# Side-chain swaps in a nanobody against a LysM domain-containing protein

The target is a LysM domain-containing protein from Rhizophagus irregularis.

Target sequence: MTCHDLISTIDYDKRILFEISLVRISVRQGDTLYAIANAFHISLQALEAANPGVTPDRIYPGQAIWIP

Starting nanobody, numbered sequentially rather than by an antibody scheme: QVQLQESGGGLVMTGGSLRLSCAVSGRGFSIHEMAWFRQAPGKEREFVSGMDWIDGSTYSADSVKDRFTISRDKTKNTVYLQMNSLKPEDTAVYYCAAIVSYYDYSTGYDIDRTYWGQGTQVTVSS

Co-folded model of the target and the binder:
Amino acid sequence: MTCHDLISTIDYDKRILFEISLVRISVRQGDTLYAIANAFHISLQALEAANPGVTPDRIYPGQAIWIP
Amino acid sequence: QVQLQESGGGLVMTGGSLRLSCAVSGRGFSIHEMAWFRQAPGKEREFVSGMDWIDGSTYSADSVKDRFTISRDKTKNTVYLQMNSLKPEDTAVYYCAAIVSYYDYSTGYDIDRTYWGQGTQVTVSS
Repeated sequence: MTCHDLISTIDYDKRILFEISLVRISVRQGDTLYAIANAFHISLQALEAANPGVTPDRIYPGQAIWIP
Repeated sequence: QVQLQESGGGLVMTGGSLRLSCAVSGRGFSIHEMAWFRQAPGKEREFVSGMDWIDGSTYSADSVKDRFTISRDKTKNTVYLQMNSLKPEDTAVYYCAAIVSYYDYSTGYDIDRTYWGQGTQVTVSS
């Protein structure tokens, strides 16, 4: 049995956590992608690459952000 | 911080049973999910069985769902895998994994991430 069974039984975020072992955080009030990148000592480019579809100027409290 | 330790692996004959255990140790964390994976030589790691730690619901890969049962002891932060009717195809290193949350003082964020155990060998002989 493969990762497809895991996908069919649990949500997408849990699959990322198990299979890819990325770290996840929730956006706090007033955060920016730049501030998050600085807190984790990574480039903004790396952070954006790990979060396709996230618009740097439109992140919201509670939104999940993956840390490469 | 958080460590997972598997135990219970070993050598067993076809048709036999084994019970694996995985204890989560550390401080300042919450468990959200636990799962067992396995990897046979020359093959990719594959999902075996998992459990939502909050509501206790379980799920298993089709190849094992009628033979393996995942269970837990919340007071010991321990998950179990009861393996019955074992076949040579079940031979693999079995890994425990946990999705946990904790507060990271260096960044100031609550972090969700996965921790893995070192694995325990299960060998099923004919």

Every structure and binding effect here is predicted, and none is measured.

## Ile111→Asn

Problem: Tell me what Ile111→Asn in CDR3 does to predicted affinity for the target.

Solution: It raises it, and this variant becomes the running best. Isoleucine rests against target Phe40, whereas asparagine lies against target Val23, and the pose shifts. Binder Arg45 gains a salt bridge to target Glu19, binder Phe47 meets target Arg15, and binder Tyr59 replaces Ile99 against target Lys14. The benefit may come from this wider resettling.

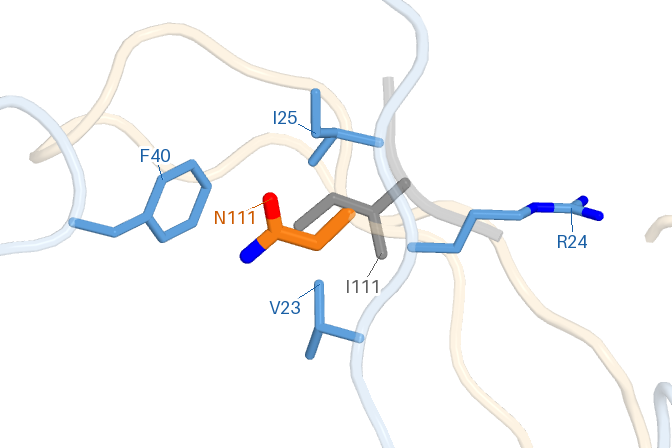
Ile111→Asn, with the old side chain gray, the new one orange, and target Val23, Arg24, Ile25 and Phe40 blue. Throughout, dashed lines are the polar contacts of just the one model drawn; only those that persist from model to model count as bonds in the text.

## Tyr59→Leu

Problem: If the binder carried Tyr59→Leu in CDR2, would its predicted binding get stronger?

Solution: No, it would weaken, so tyrosine stays. Its ring lies against target Lys14, while leucine meets target Ile7 in a shifted pose. Binder Thr114 also loses its hydrogen bond to the backbone of target Phe18, suggesting that the ring helps hold the binder in register.

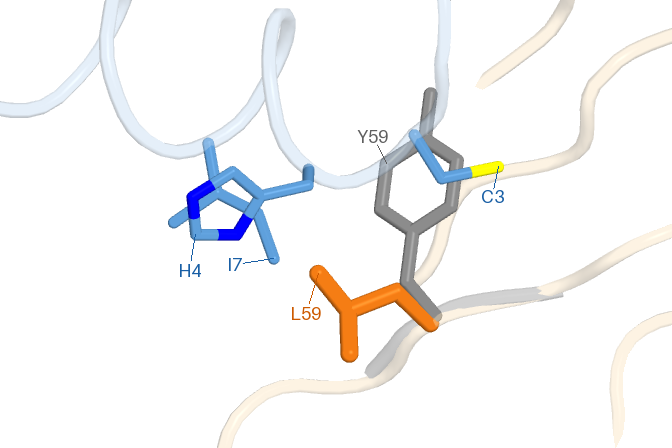
Tyr59→Leu near target Cys3, His4 and Ile7, with the old binder laid onto the new pose.

## Asp112→Phe

Problem: Would Asp112→Phe in CDR3 be predicted to mature affinity?

Solution: Yes, computed affinity improves, and the swap joins Asn111 in the running best. Both residues pack against target Arg24, on a strand, and hydrogen-bond to it backbone to backbone. Only aspartate forms a salt bridge with it. An aromatic ring beside arginine may repay that loss through cation–π attraction and a lower cost of shedding water.

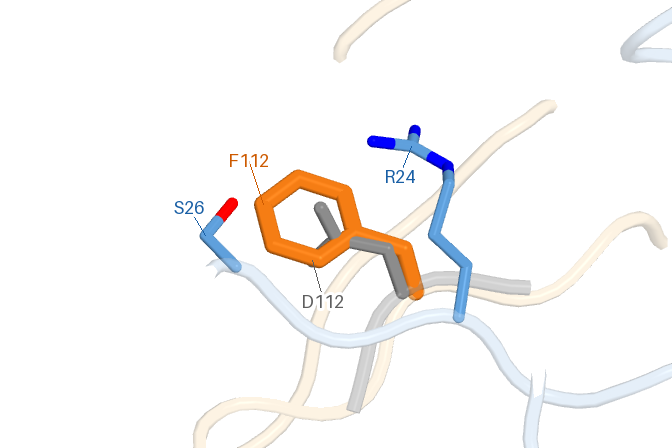
Asp112→Phe beside target Arg24 and Ser26.

## Ala97→Ile

Problem: Does Ala97→Ile in CDR3 do anything to modelled binding at all?

Solution: Yes, it weakens it greatly, and the swap is dropped. Alanine fits against Phe18 on a target helix, but isoleucine only grazes target Ile7. The binder moves, taking its Glu33 away from target Lys14 and Phe18. There is probably too little room for a branched side chain.

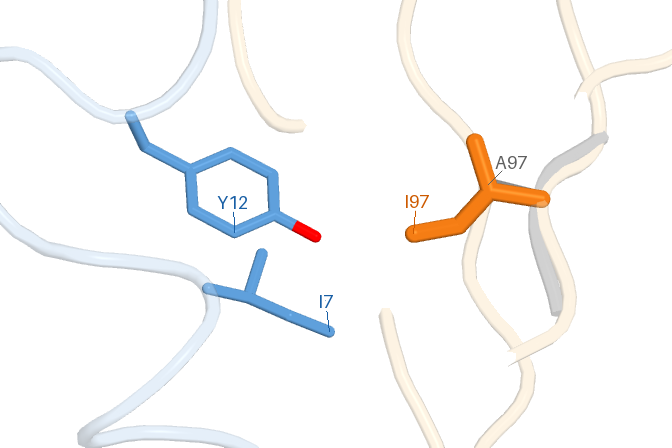
Ala97→Ile near target Ile7 and Tyr12, with the old binder laid onto the new pose.

## Tyr109→Asn

Problem: What does Tyr109→Asn in CDR3 do to predicted affinity?

Solution: It lowers it sharply, so the running best stands. Tyrosine nestles among target Ile25, Arg28, Asp31 and Phe40, hydrogen-bonding to Arg28 and Asp31. With asparagine, the binder cannot be placed reliably. A short amide presumably cannot cover the hydrophobic surface and also reach the polar partners.

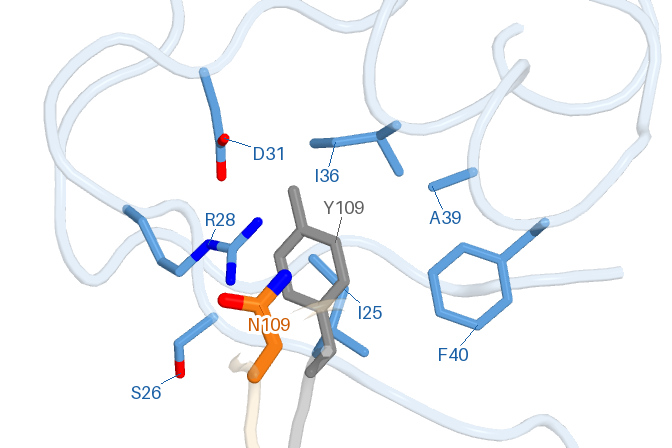
Tyr109→Asn laid onto the earlier design's pose, near target Ile25, Arg28, Asp31 and Phe40.

## Asn111→Val

Problem: If the binder carried Asn111→Val in CDR3, would its computed binding get stronger?

Solution: No, it would weaken instead, and asparagine stays. Valine keeps the contact with target Val23 and adds target Ile25 and Phe40, so packing does not explain the result. Since isoleucine also trails asparagine, this position may disfavor hydrophobic, β-branched side chains.

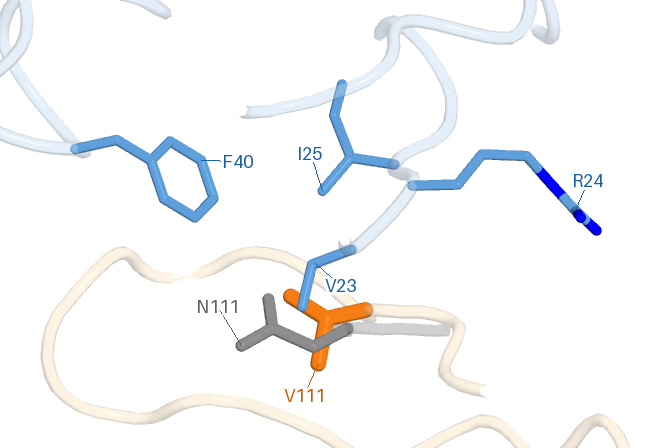
Asn111→Val beside target Val23, Arg24, Ile25 and Phe40.

## Thr114→Tyr

Problem: Would Thr114→Tyr in CDR3 count as affinity-maturing in the predictions?

Solution: No, it severely erodes predicted affinity and is discarded. Threonine touches target Phe18 and hydrogen-bonds to the backbone of target Leu17 and Phe18. Tyrosine lands on target Leu6, Trp66 and Thr9 in an altered pose, where binder Glu33 loses its salt bridge to target Lys14. The ring is probably too large for threonine's niche.

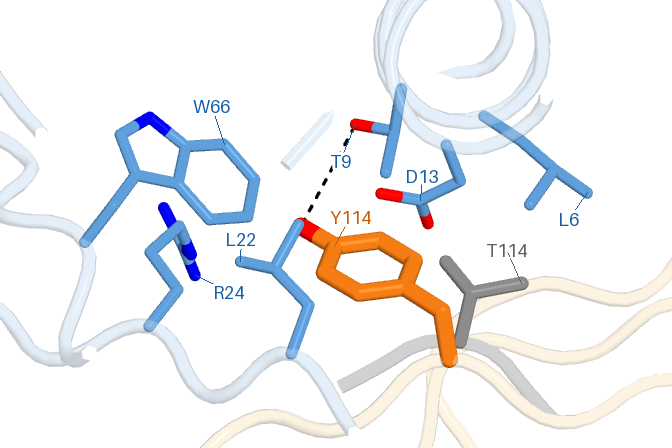
Thr114→Tyr near target Leu6, Thr9 and Trp66, with the old binder laid onto the new pose.

## Tyr109→Arg

Problem: Does Tyr109→Arg in CDR3 have any effect on predicted binding?

Solution: Yes, it makes it far weaker, and tyrosine is kept. No dependable pose emerges. Arginine has reach, but it lacks the aromatic ring that lies against target Ile25 and Phe40, and repulsion from target Arg28 could offset any attraction to target Asp31.

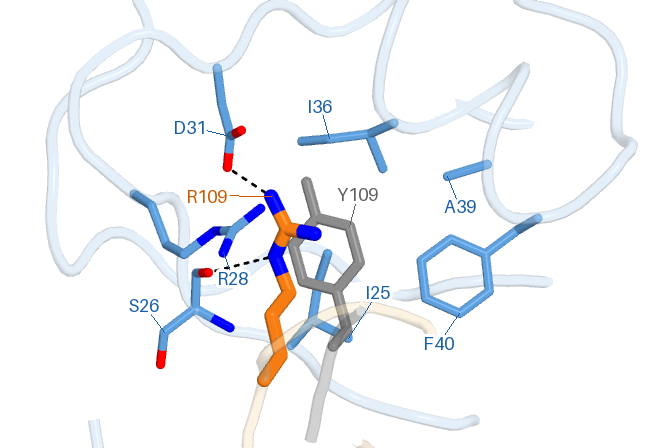
Tyr109→Arg with target Ile25, Arg28, Asp31 and Phe40.

## Tyr109→Trp

Problem: Tell me what Tyr109→Trp in CDR3 does to computed affinity.

Solution: It lowers it steeply, leaving the running best as it is. Again the binder's placement is uncertain, so there are no new contacts to read. Aromatic character alone seems insufficient. Asparagine, arginine and tryptophan all lack the phenol group that apparently matches this partly hydrophobic, partly charged site.

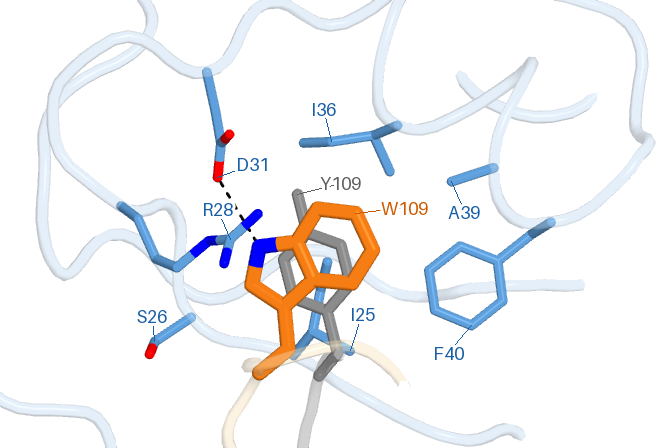
Tyr109→Trp with target Ile25, Arg28, Asp31 and Phe40.

## Ala35→Pro

Problem: With Ala35→Pro in CDR1, would modelled binding get stronger?

Solution: No, it would become much weaker, so alanine remains. Alanine touches target Phe18, whereas proline finds no lasting partner. The pose changes, and binder Glu33 leaves target Lys14 and Phe18 for Cys3. Proline restricts the backbone and lacks an amide hydrogen, which may distort the surface that receives Phe18.

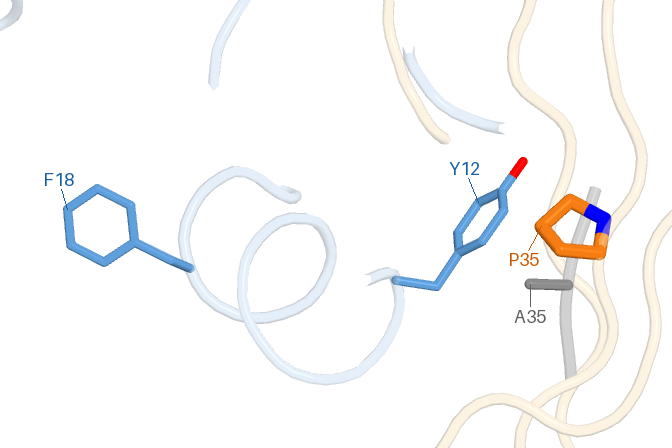
Ala35→Pro with target Tyr12 and Phe18.

## Arg113→His

Problem: Would Arg113→His in CDR3 be expected to mature affinity?

Solution: No, predicted affinity stays about flat, and the swap is not kept. Arginine only brushes target Val23. Histidine packs against it and hydrogen-bonds to the backbone of target Ser21, but binder Trp116 loses contact with target Glu19. The gains and the loss may cancel.

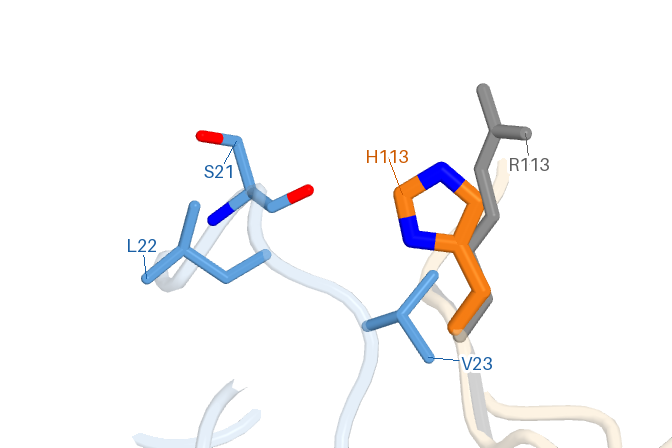
Arg113→His beside target Ser21, Leu22 and Val23.

## Asp52→Ser

Problem: Does Asp52→Ser in CDR2 do anything to computed binding at all?

Solution: Not really, it is roughly neutral, and aspartate stays. Its salt bridge to target Lys14 gives way to a glancing contact, and binder Trp116 slips off target Glu19. The bridge may be dispensable because binder Glu33 also pairs with that lysine.

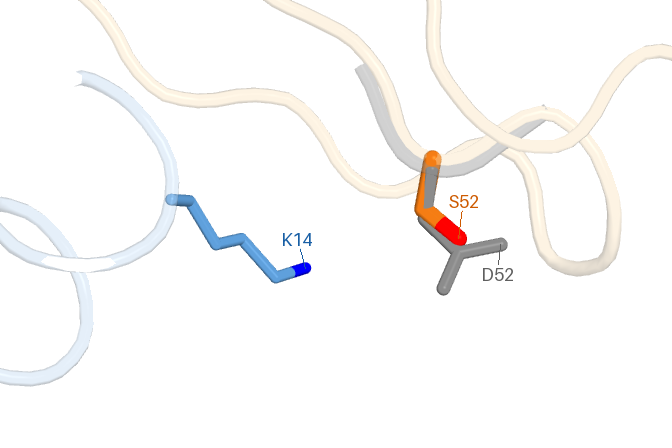
Asp52→Ser beside target Lys14.

## Ile99→Leu

Problem: What does Ile99→Leu in CDR3 do to predicted affinity?

Solution: It lowers it, so isoleucine is retained. Isoleucine spans Leu17 and Phe18 on the target helix, while leucine reaches only Phe18. The side chains are isomers, so the position of the branch probably decides the fit.

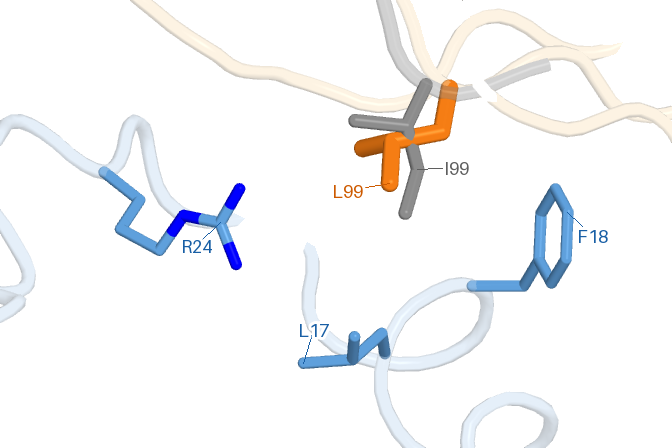
Ile99→Leu with target Leu17, Phe18 and Arg24.

## Thr114→Ala

Problem: If the binder carried Thr114→Ala in CDR3, would its predicted binding get stronger?

Solution: No, it would weaken, and threonine stays. Alanine still touches target Phe18 but has no hydroxyl for the hydrogen bonds to the target backbone. Binder Arg113 settles onto target Val23, while framework packing against target Arg15 and Glu19 is lost. Together with the tyrosine variant, this suggests a need for a hydroxyl on a short side chain.

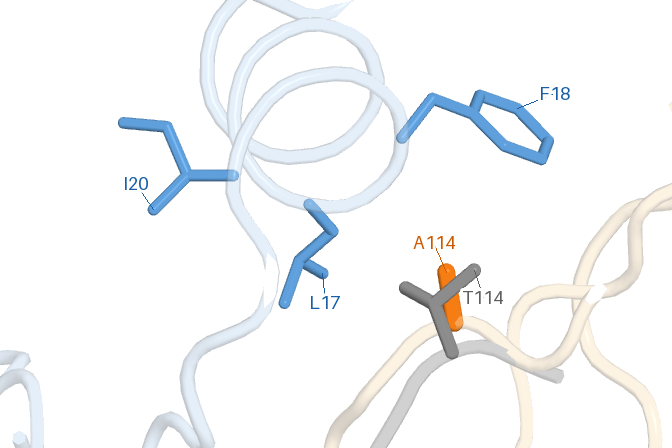
Thr114→Ala beside target Leu17, Phe18 and Ile20.

## Asp55→His

Problem: Would Asp55→His in CDR2 be a predicted affinity-maturing change?

Solution: No, computed affinity stays about level, and the running best is unchanged. Neither residue holds a contact with the target. Binder Tyr109 loses its hydrogen bond to target Arg28 and binder Trp116 its contact with target Glu19, at no evident cost.

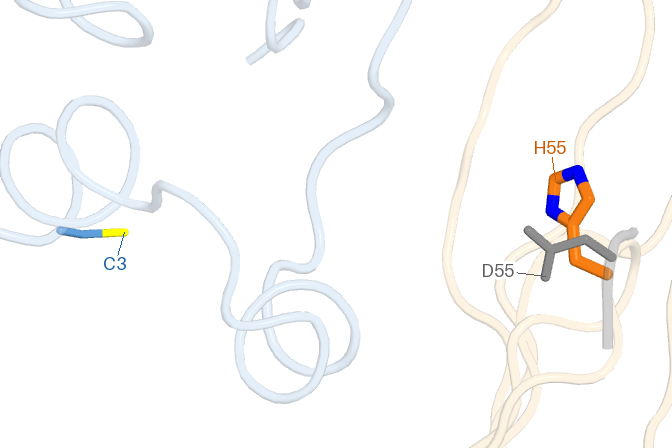
Asp55→His with target Cys3.

## Thr58→Leu

Problem: Does Thr58→Leu in CDR2 change modelled binding at all?

Solution: Not really, and the swap is not carried forward. Neither threonine nor leucine engages the target consistently, which probably explains the indifference.

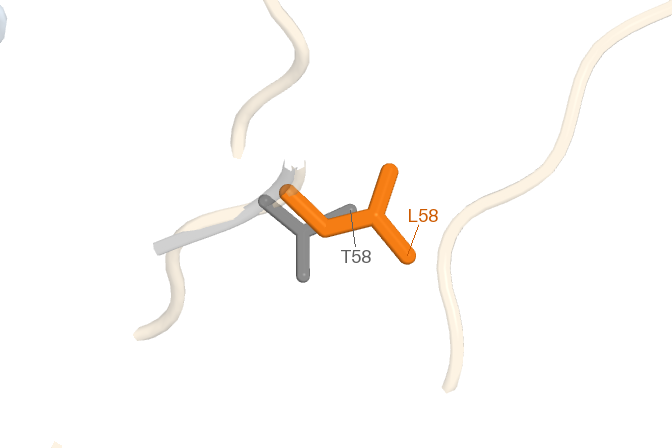
Thr58→Leu, with no target residue close enough to be drawn.

## The overall best design

The best design carries Ile111→Asn/Asp112→Phe. It is predicted to bind far better than the starting nanobody, and its interface is modelled with confidence.

Final sequence: QVQLQESGGGLVMTGGSLRLSCAVSGRGFSIHEMAWFRQAPGKEREFVSGMDWIDGSTYSADSVKDRFTISRDKTKNTVYLQMNSLKPEDTAVYYCAAIVSYYDYSTGYDNFRTYWGQGTQVTVSS

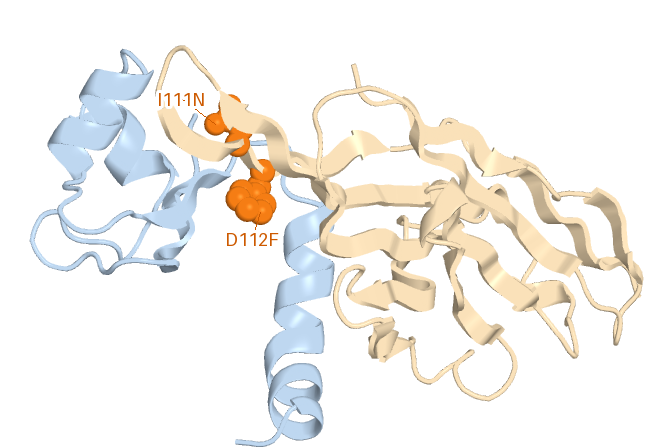
The whole final complex, with the target pale blue, the binder pale orange and the Ile111→Asn/Asp112→Phe side chains as orange spheres.

## What this target wants from a binder

The predictions favor a close fit around target Phe18: alanine at binder positions 35 and 97, isoleucine at 99 to reach target Leu17 as well, and threonine at 114 to hydrogen-bond to the target backbone. Around this core, binder Glu33 and Tyr59 engage target Lys14, and binder Arg45 pairs with target Glu19, although of these only Tyr59 is tested by a swap.

Along CDR3, they favor tyrosine at 109, where the site mixes hydrophobic and charged residues, polar asparagine at 111, and phenylalanine over aspartate at 112, against target Arg24. Binder positions 52, 55, 58 and 113 tolerate the swaps tried, without a predicted gain.

They argue against replacing binder Tyr109, adding bulk at 97 or 114, removing the hydroxyl at 114, and placing proline at 35, leucine at 59 or 99, or a β-branched hydrophobic residue at 111. Extra packing or another salt bridge does not by itself mean stronger predicted binding.